A phenylalanine on a β-strand sits at the heart of this binding site, with further strands and a helix rich in small polar residues around it. The target is a PPM-type phosphatase domain-containing protein from Chloroflexota, and the binder is a 70-residue minibinder with three helices and a short strand.

Target sequence: METRQVSSTVIEVLHLINRSNMMQTTQETLTTAQNERLHTLLLRNGAGRPVLALHIGSQQDSGLQRKYRPNEDCLFVMHGTMPSPAPALLPTPFVLLVVADGMGGQGYGRTASRLAVQSLVAYMSSSLSTQQSAQASLLALLRAGIQEANRVVYERNLRQHLGMGTTLMAVLLSETTASVAHVGDSRLYRYRPPTGLAQITRDHSVVAALVTAGIIEPDEIYTHPHRNQLYRSLGEQATVDVETTTLALAAGDILLVCTDGLWEMVRDQQIAAILTTPMPTPMDTAHALIQAALAGGGADNVSAIVAEASQVL

Starting binder: MVTDEEFKEAFLEVLKGFSEEDGESNGDSDEKNKEFLKNVVFIEMGQDEEEKREWFEDLKELARERRRRR

The binder's strand pairs with the backbone of target V77 and H79, while binder F42, M45 and W55 surround that phenylalanine, F76. The binder's helices lie along the target helix running from R110 to T130. Every structure and binding outcome here comes from computation rather than experiment. All mutations are in the binder.

## K32L and R66M

Binder K32, in helix 2, rests against target T130. R66, in helix 3, forms a salt bridge with target E148 but lies near the positive R151. What does K32L/R66M do?

Predicted affinity increases, and both mutations are kept. L32 still meets T130, M66 only grazes E148, and binder V14 gains contact with target A122. Relief from charge repulsion may outweigh the lost bridge, though neither mutation is tested alone.

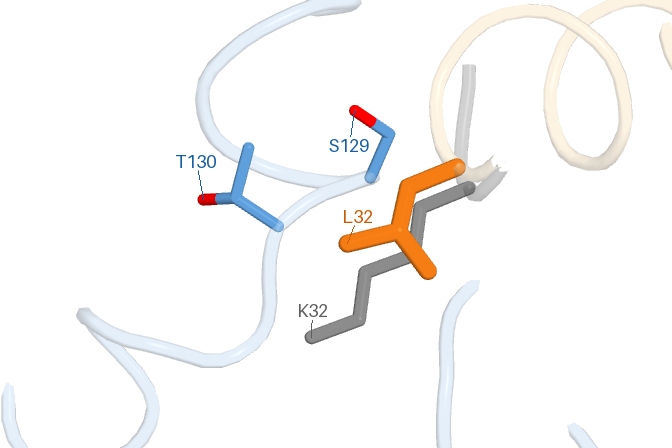
K32L beside target S129 and T130, with the old side chain gray, the new one orange and target residues blue. The close-ups each come from a single predicted structure, whose polar contacts are dashed; the discussion ignores those that don't recur across predictions.

## Q47Y and R69W

Binder loop residue Q47 hydrogen-bonds to the backbone of target Q60, and R69 in helix 3 now pairs with target E148. How do the aromatic rings of Q47Y/R69W fare?

This mutant scores below the best design so far and is dropped. Y47 lies against Q60 without the hydrogen bond, and W69 meets target V152. The binder shifts, pulling its F42 off target F76 and M78 and breaking the backbone bond from its I43 to target V77. The added bulk may disturb the strand pairing.

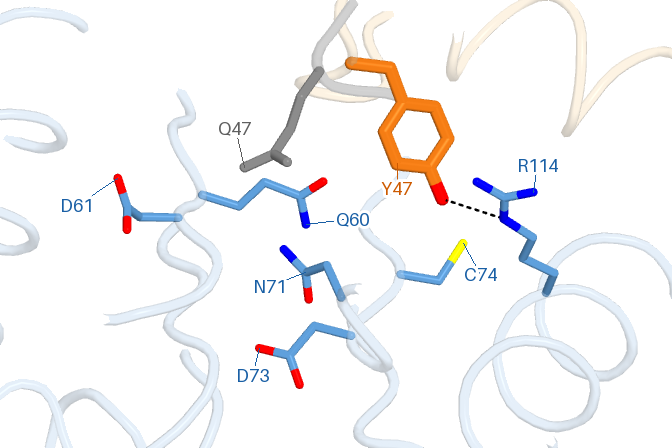
Q47Y with target Q60, D61 and their neighbors.

## F36T and R69E

Binder F36, in helix 2, nestles among target F94, S125, L128 and S129, while R69 sits by target E148 and R151. What happens when F36T/R69E shrinks one and reverses the other's charge?

Predicted affinity decreases sharply, and the mutant is set aside. No reliable bound arrangement emerges, so lost aromatic packing and repulsion from E148 are only possible explanations.

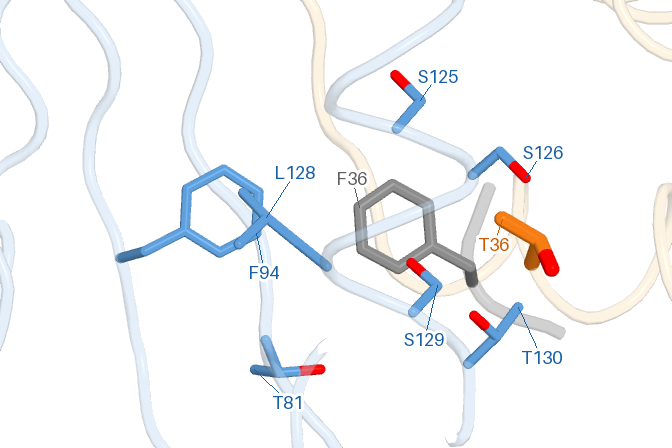
F36T among target F94, S125, L128 and S129.

## N39I and D58V

Binder N39 ends helix 2, brushing target H79, G80 and T81. D58, in helix 3, forms a salt bridge with target R114. How does the interface respond to N39I/D58V?

The predicted effect is strongly negative, and neither mutation is kept. The binder cannot be placed with confidence. Both new residues are β-branched, which can strain a helix, but either could be responsible.

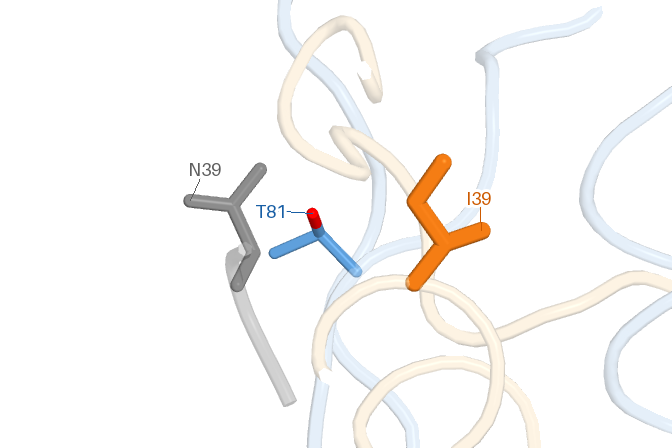
N39I near target T81, overlaid on the earlier design's pose.

## F18M and S29L

In helix 1, binder F18 touches target A122, Y123 and E148, whereas S29 in helix 2 has no steady partner. What follows from F18M/S29L?

The mutant is predicted to bind better and becomes the best design so far. M18 keeps A122 and Y123, and L29 reaches target T130. Extra nonpolar packing at the end of the target helix may help, although the flexible methionine could also contribute.

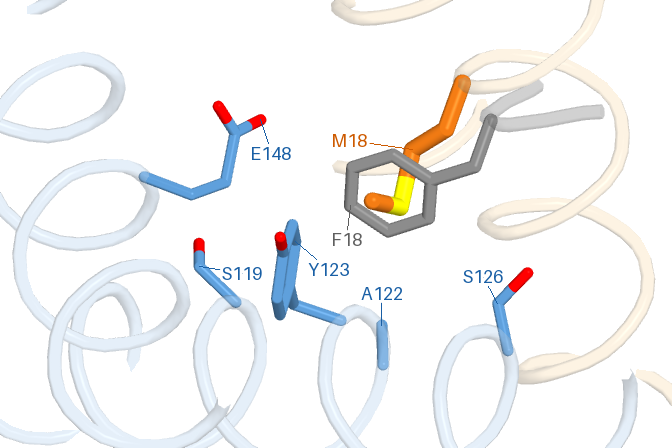
F18M with target A122, Y123 and E148.

## F36S and V40W

Binder F36 lies against target F94 and the adjoining helix, and V40, in the nearby loop, touches target M78. What comes of moving the aromatic bulk with F36S/V40W?

The modelled interface deteriorates greatly, so the pair is discarded. S36 retains only target S129. W40 spreads across target M78, F94, V121, M124 and S125, while binder F42 loses M78. Either tryptophan cannot stand in for F36, or it brings a cost of its own.

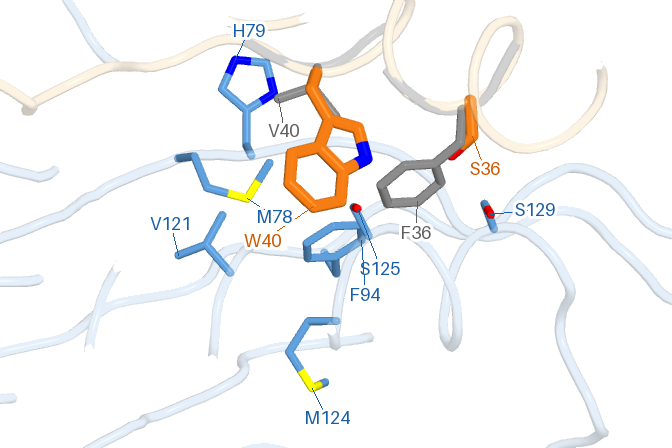
V40W and F36S with target M78, F94, V121, M124, S125 and S129.

## F36I and D58P

Binder F36 contacts target F94 and L128, and D58 pairs with target R114. Where does F36I/D58P leave the design?

It scores far below the best design so far and is not retained. There is no dependable pose to inspect. Proline may disrupt helix 3, and isoleucine, though hydrophobic, may fit poorly where a flat ring sat.

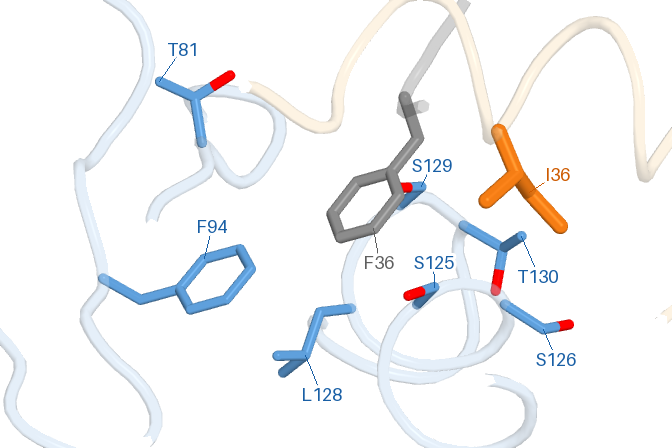
F36I beside target F94, S125, L128 and S129.

## E44V and Q47D

On the binder's strand, E44 hydrogen-bonds to target S58, lies against L75 and V77, and pairs with the V77 backbone. Binder Q47 touches target Q60. What is the effect of E44V/Q47D?

Predicted affinity decreases steeply, and both mutations are left behind. Valine generally suits strands, but here it removes a polar group, while D47 adds a charge. With the binder's placement uncertain, contacts cannot tell which matters.

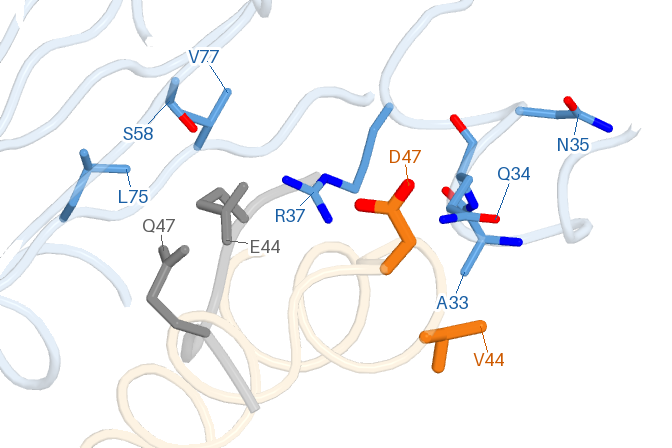
E44V and Q47D overlaid on the earlier design's pose, with target S58, L75 and V77.

## M45F and R68A

Binder loop residue M45 leans on target F76, and R68 in helix 3 sits near the like-charged target R159. Does M45F/R68A make a difference?

Predicted affinity is about the same, so the best design so far stands. F45 still meets F76, A68 has no steady contact, and binder E44 loses its hydrogen bond to target S58. Both mutations seem tolerated, unless their effects cancel.

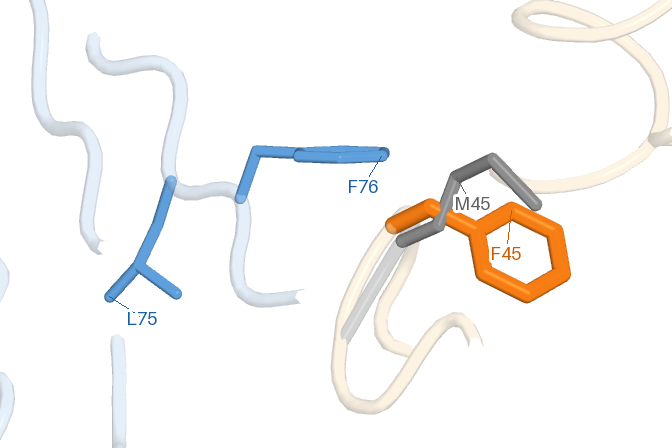
M45F next to target L75 and F76.

## N33H and W55F

Binder N33, in helix 2, hydrogen-bonds to target S129. W55, in helix 3, covers target C74, F76, R114, V117 and Q118. How does N33H/W55F compare?

The modelled interface improves, and both mutations carry forward. H33 touches and hydrogen-bonds to target S126. F55 keeps C74, F76 and Q118, and binder F11 now reaches F76 too. The smaller ring may let its neighbors settle around F76, or the gain may come from the histidine.

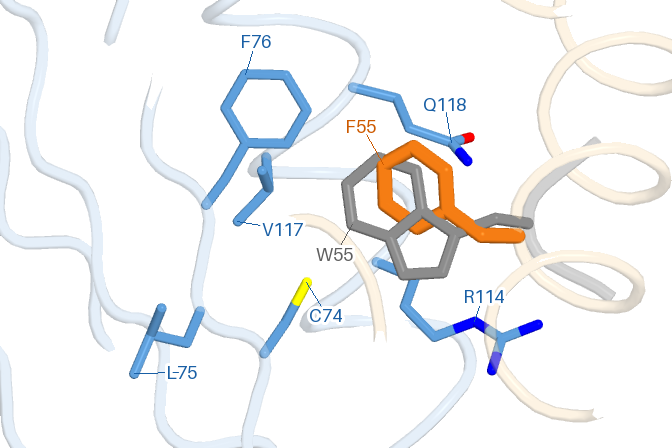
W55F with target C74, F76, R114, V117 and Q118.

## D58N and M66H

Binder D58 still bridges to target R114, while M66 skims target E148 and V152. What happens with D58N/M66H, which removes the aspartate's charge?

The predicted effect is roughly neutral, and the mutant is not adopted. N58 and H66 make only glancing contacts, and binder E54 also loses its bridge to R114. These salt bridges therefore appear dispensable, perhaps because water competes for them.

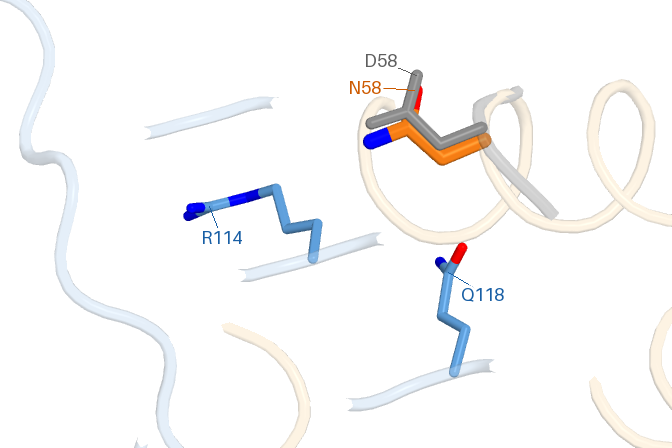
D58N beside target R114 and Q118.

## F36M and D58N

Binder F36 occupies the patch formed by target F94, S125, L128 and S129, and D58 faces target R114. What does F36M/D58N bring?

The mutant is predicted to bind far worse and is dropped. The pose shifts, and M36 touches target T81, F94 and S129 but misses S125 and L128. Because D58N is tolerated alongside M66H, losing the ring is the likelier cause.

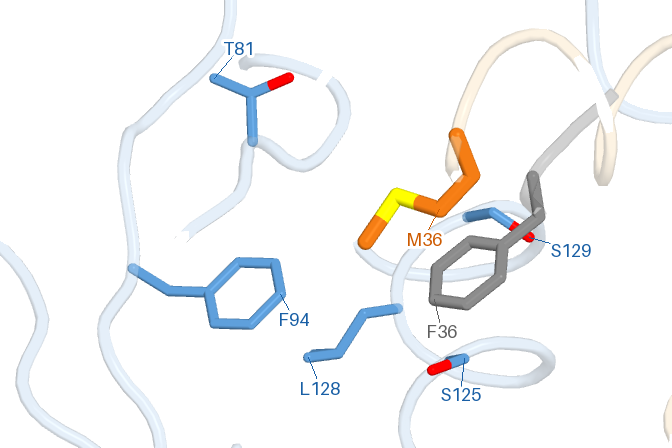
F36M among target T81, F94, S125, L128 and S129.

## E44V and D58N

Binder E44 now lies along target L75 and V77 with its backbone bond intact but no bond to S58, and D58 pairs with target R114. How does E44V/D58N fare?

It scores far below the best design so far, yields no trustworthy pose and is discarded. Both mutants containing E44V fare badly, which points to the valine. Its branched shape or lack of charge may matter more than the S58 bond, which is already absent.

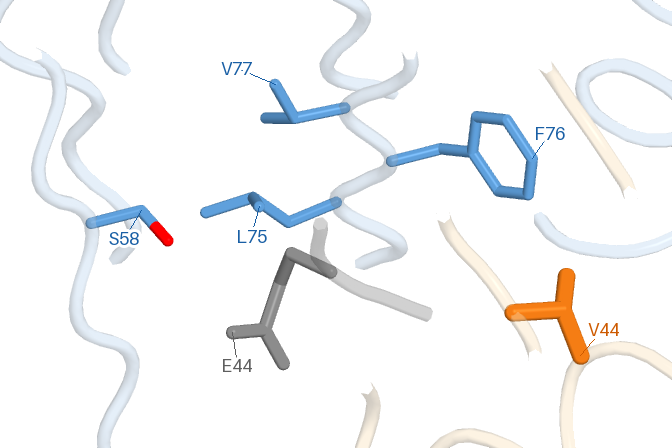
E44V overlaid on the earlier design's pose, near target S58, L75, F76 and V77.

## N39F and E61D

Binder N39 lightly touches target H79, G80 and T81, and E61 in helix 3 just reaches target R156. What does N39F/E61D do?

Predicted affinity decreases greatly, and neither mutation is kept. The bound geometry is too uncertain to show why. A large ring may crowd the turn into the binder's strand, or aspartate may weaken helix 3.

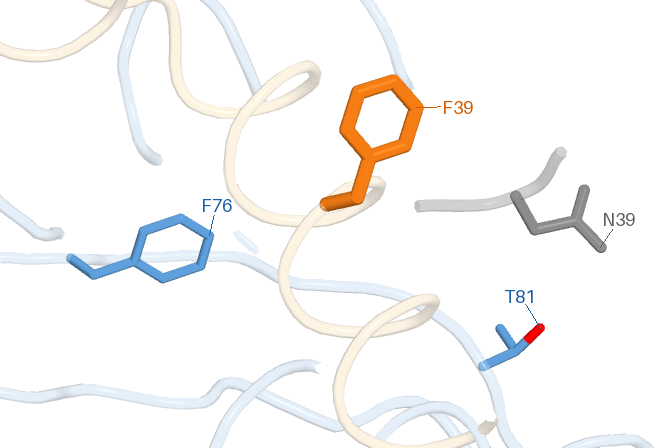
N39F overlaid on the earlier design's pose, with target F76 and T81.

## L29F and N39L

Binder L29 now only grazes target T130, and N39 sits loosely by target H79 to T81. What is the result of L29F/N39L?

The predicted effect is strongly negative, with no credible pose, and the mutant is set aside. Isoleucine, phenylalanine and leucine at 39 all accompany large losses, so β-branching alone cannot explain them. Asparagine may support the turn out of helix 2, although each mutant carries a second change.

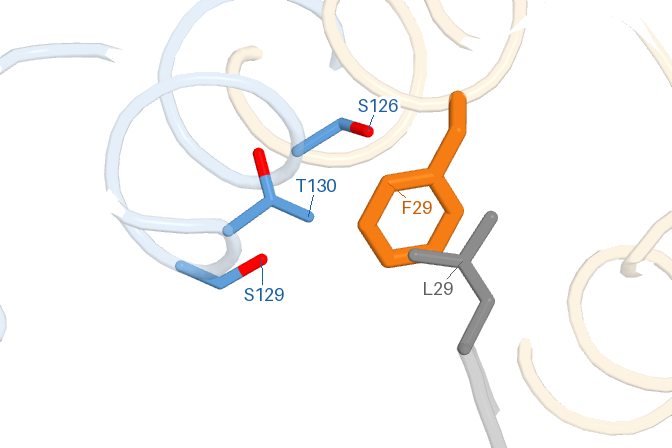
L29F overlaid on the earlier design's pose, beside target S126, S129 and T130.

## E44D and E61D

Binder E44 runs along target L75 and V77, and E61 brushes target R156. What happens when E44D/E61D shortens both acids?

The mutant scores about level with the best design so far, which stays in place. D44 keeps the strand contacts and hydrogen-bonds to target S58, while D61 has no steady partner. Position 44 seems to accept either acid, and tolerance of E61D here suggests that N39F drives the loss in N39F/E61D.

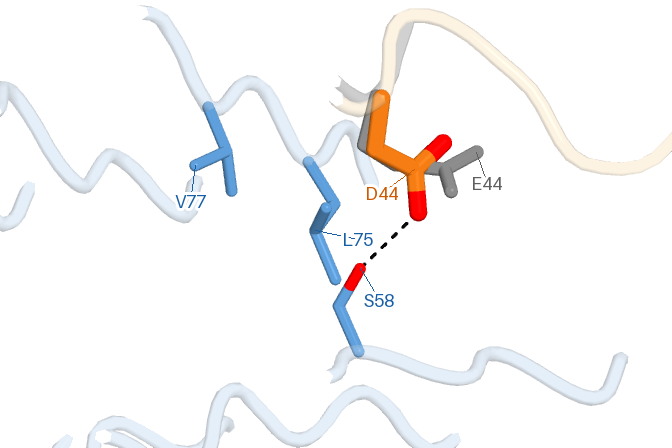
E44D with target S58, L75 and V77.

## What this target wants

The best design overall carries F18M/S29L/K32L/N33H/W55F/R66M and is predicted to bind far better than the start.

Final binder: MVTDEEFKEAFLEVLKGMSEEDGESNGDLDELHKEFLKNVVFIEMGQDEEEKREFFEDLKELAREMRRRR

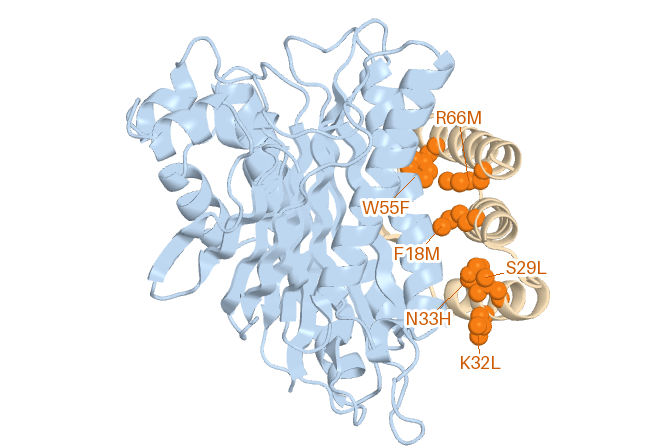
The whole final complex, with the target pale blue, the binder pale orange and side chains that differ from the start as orange spheres.

The predictions favor a binder strand, residues 41 to 44, paired with target V77 and H79, and a hydrophobic cluster of binder F11, F42, M45 and F55 around target F76. They also favor phenylalanine at binder 36 against target F94 and L128, asparagine at 39 and an acid at 44.

Along the target helix, the favored design places M18 against target A122 and Y123 and H33 against target S126. It also has leucines at 29 and 32 and an uncharged residue at 66. These mutations arrive in pairs, so their individual worth is uncertain. There appears to be more freedom at binder 45, 61 and 68, and in the salt bridges to target R114.

The predictions argue against giving up the ring at 36, putting hydrophobic residues at 39 or placing valine at 44. With less certainty, they also disfavor valine or proline at 58 and the combination of bulky aromatics at 47 and 69.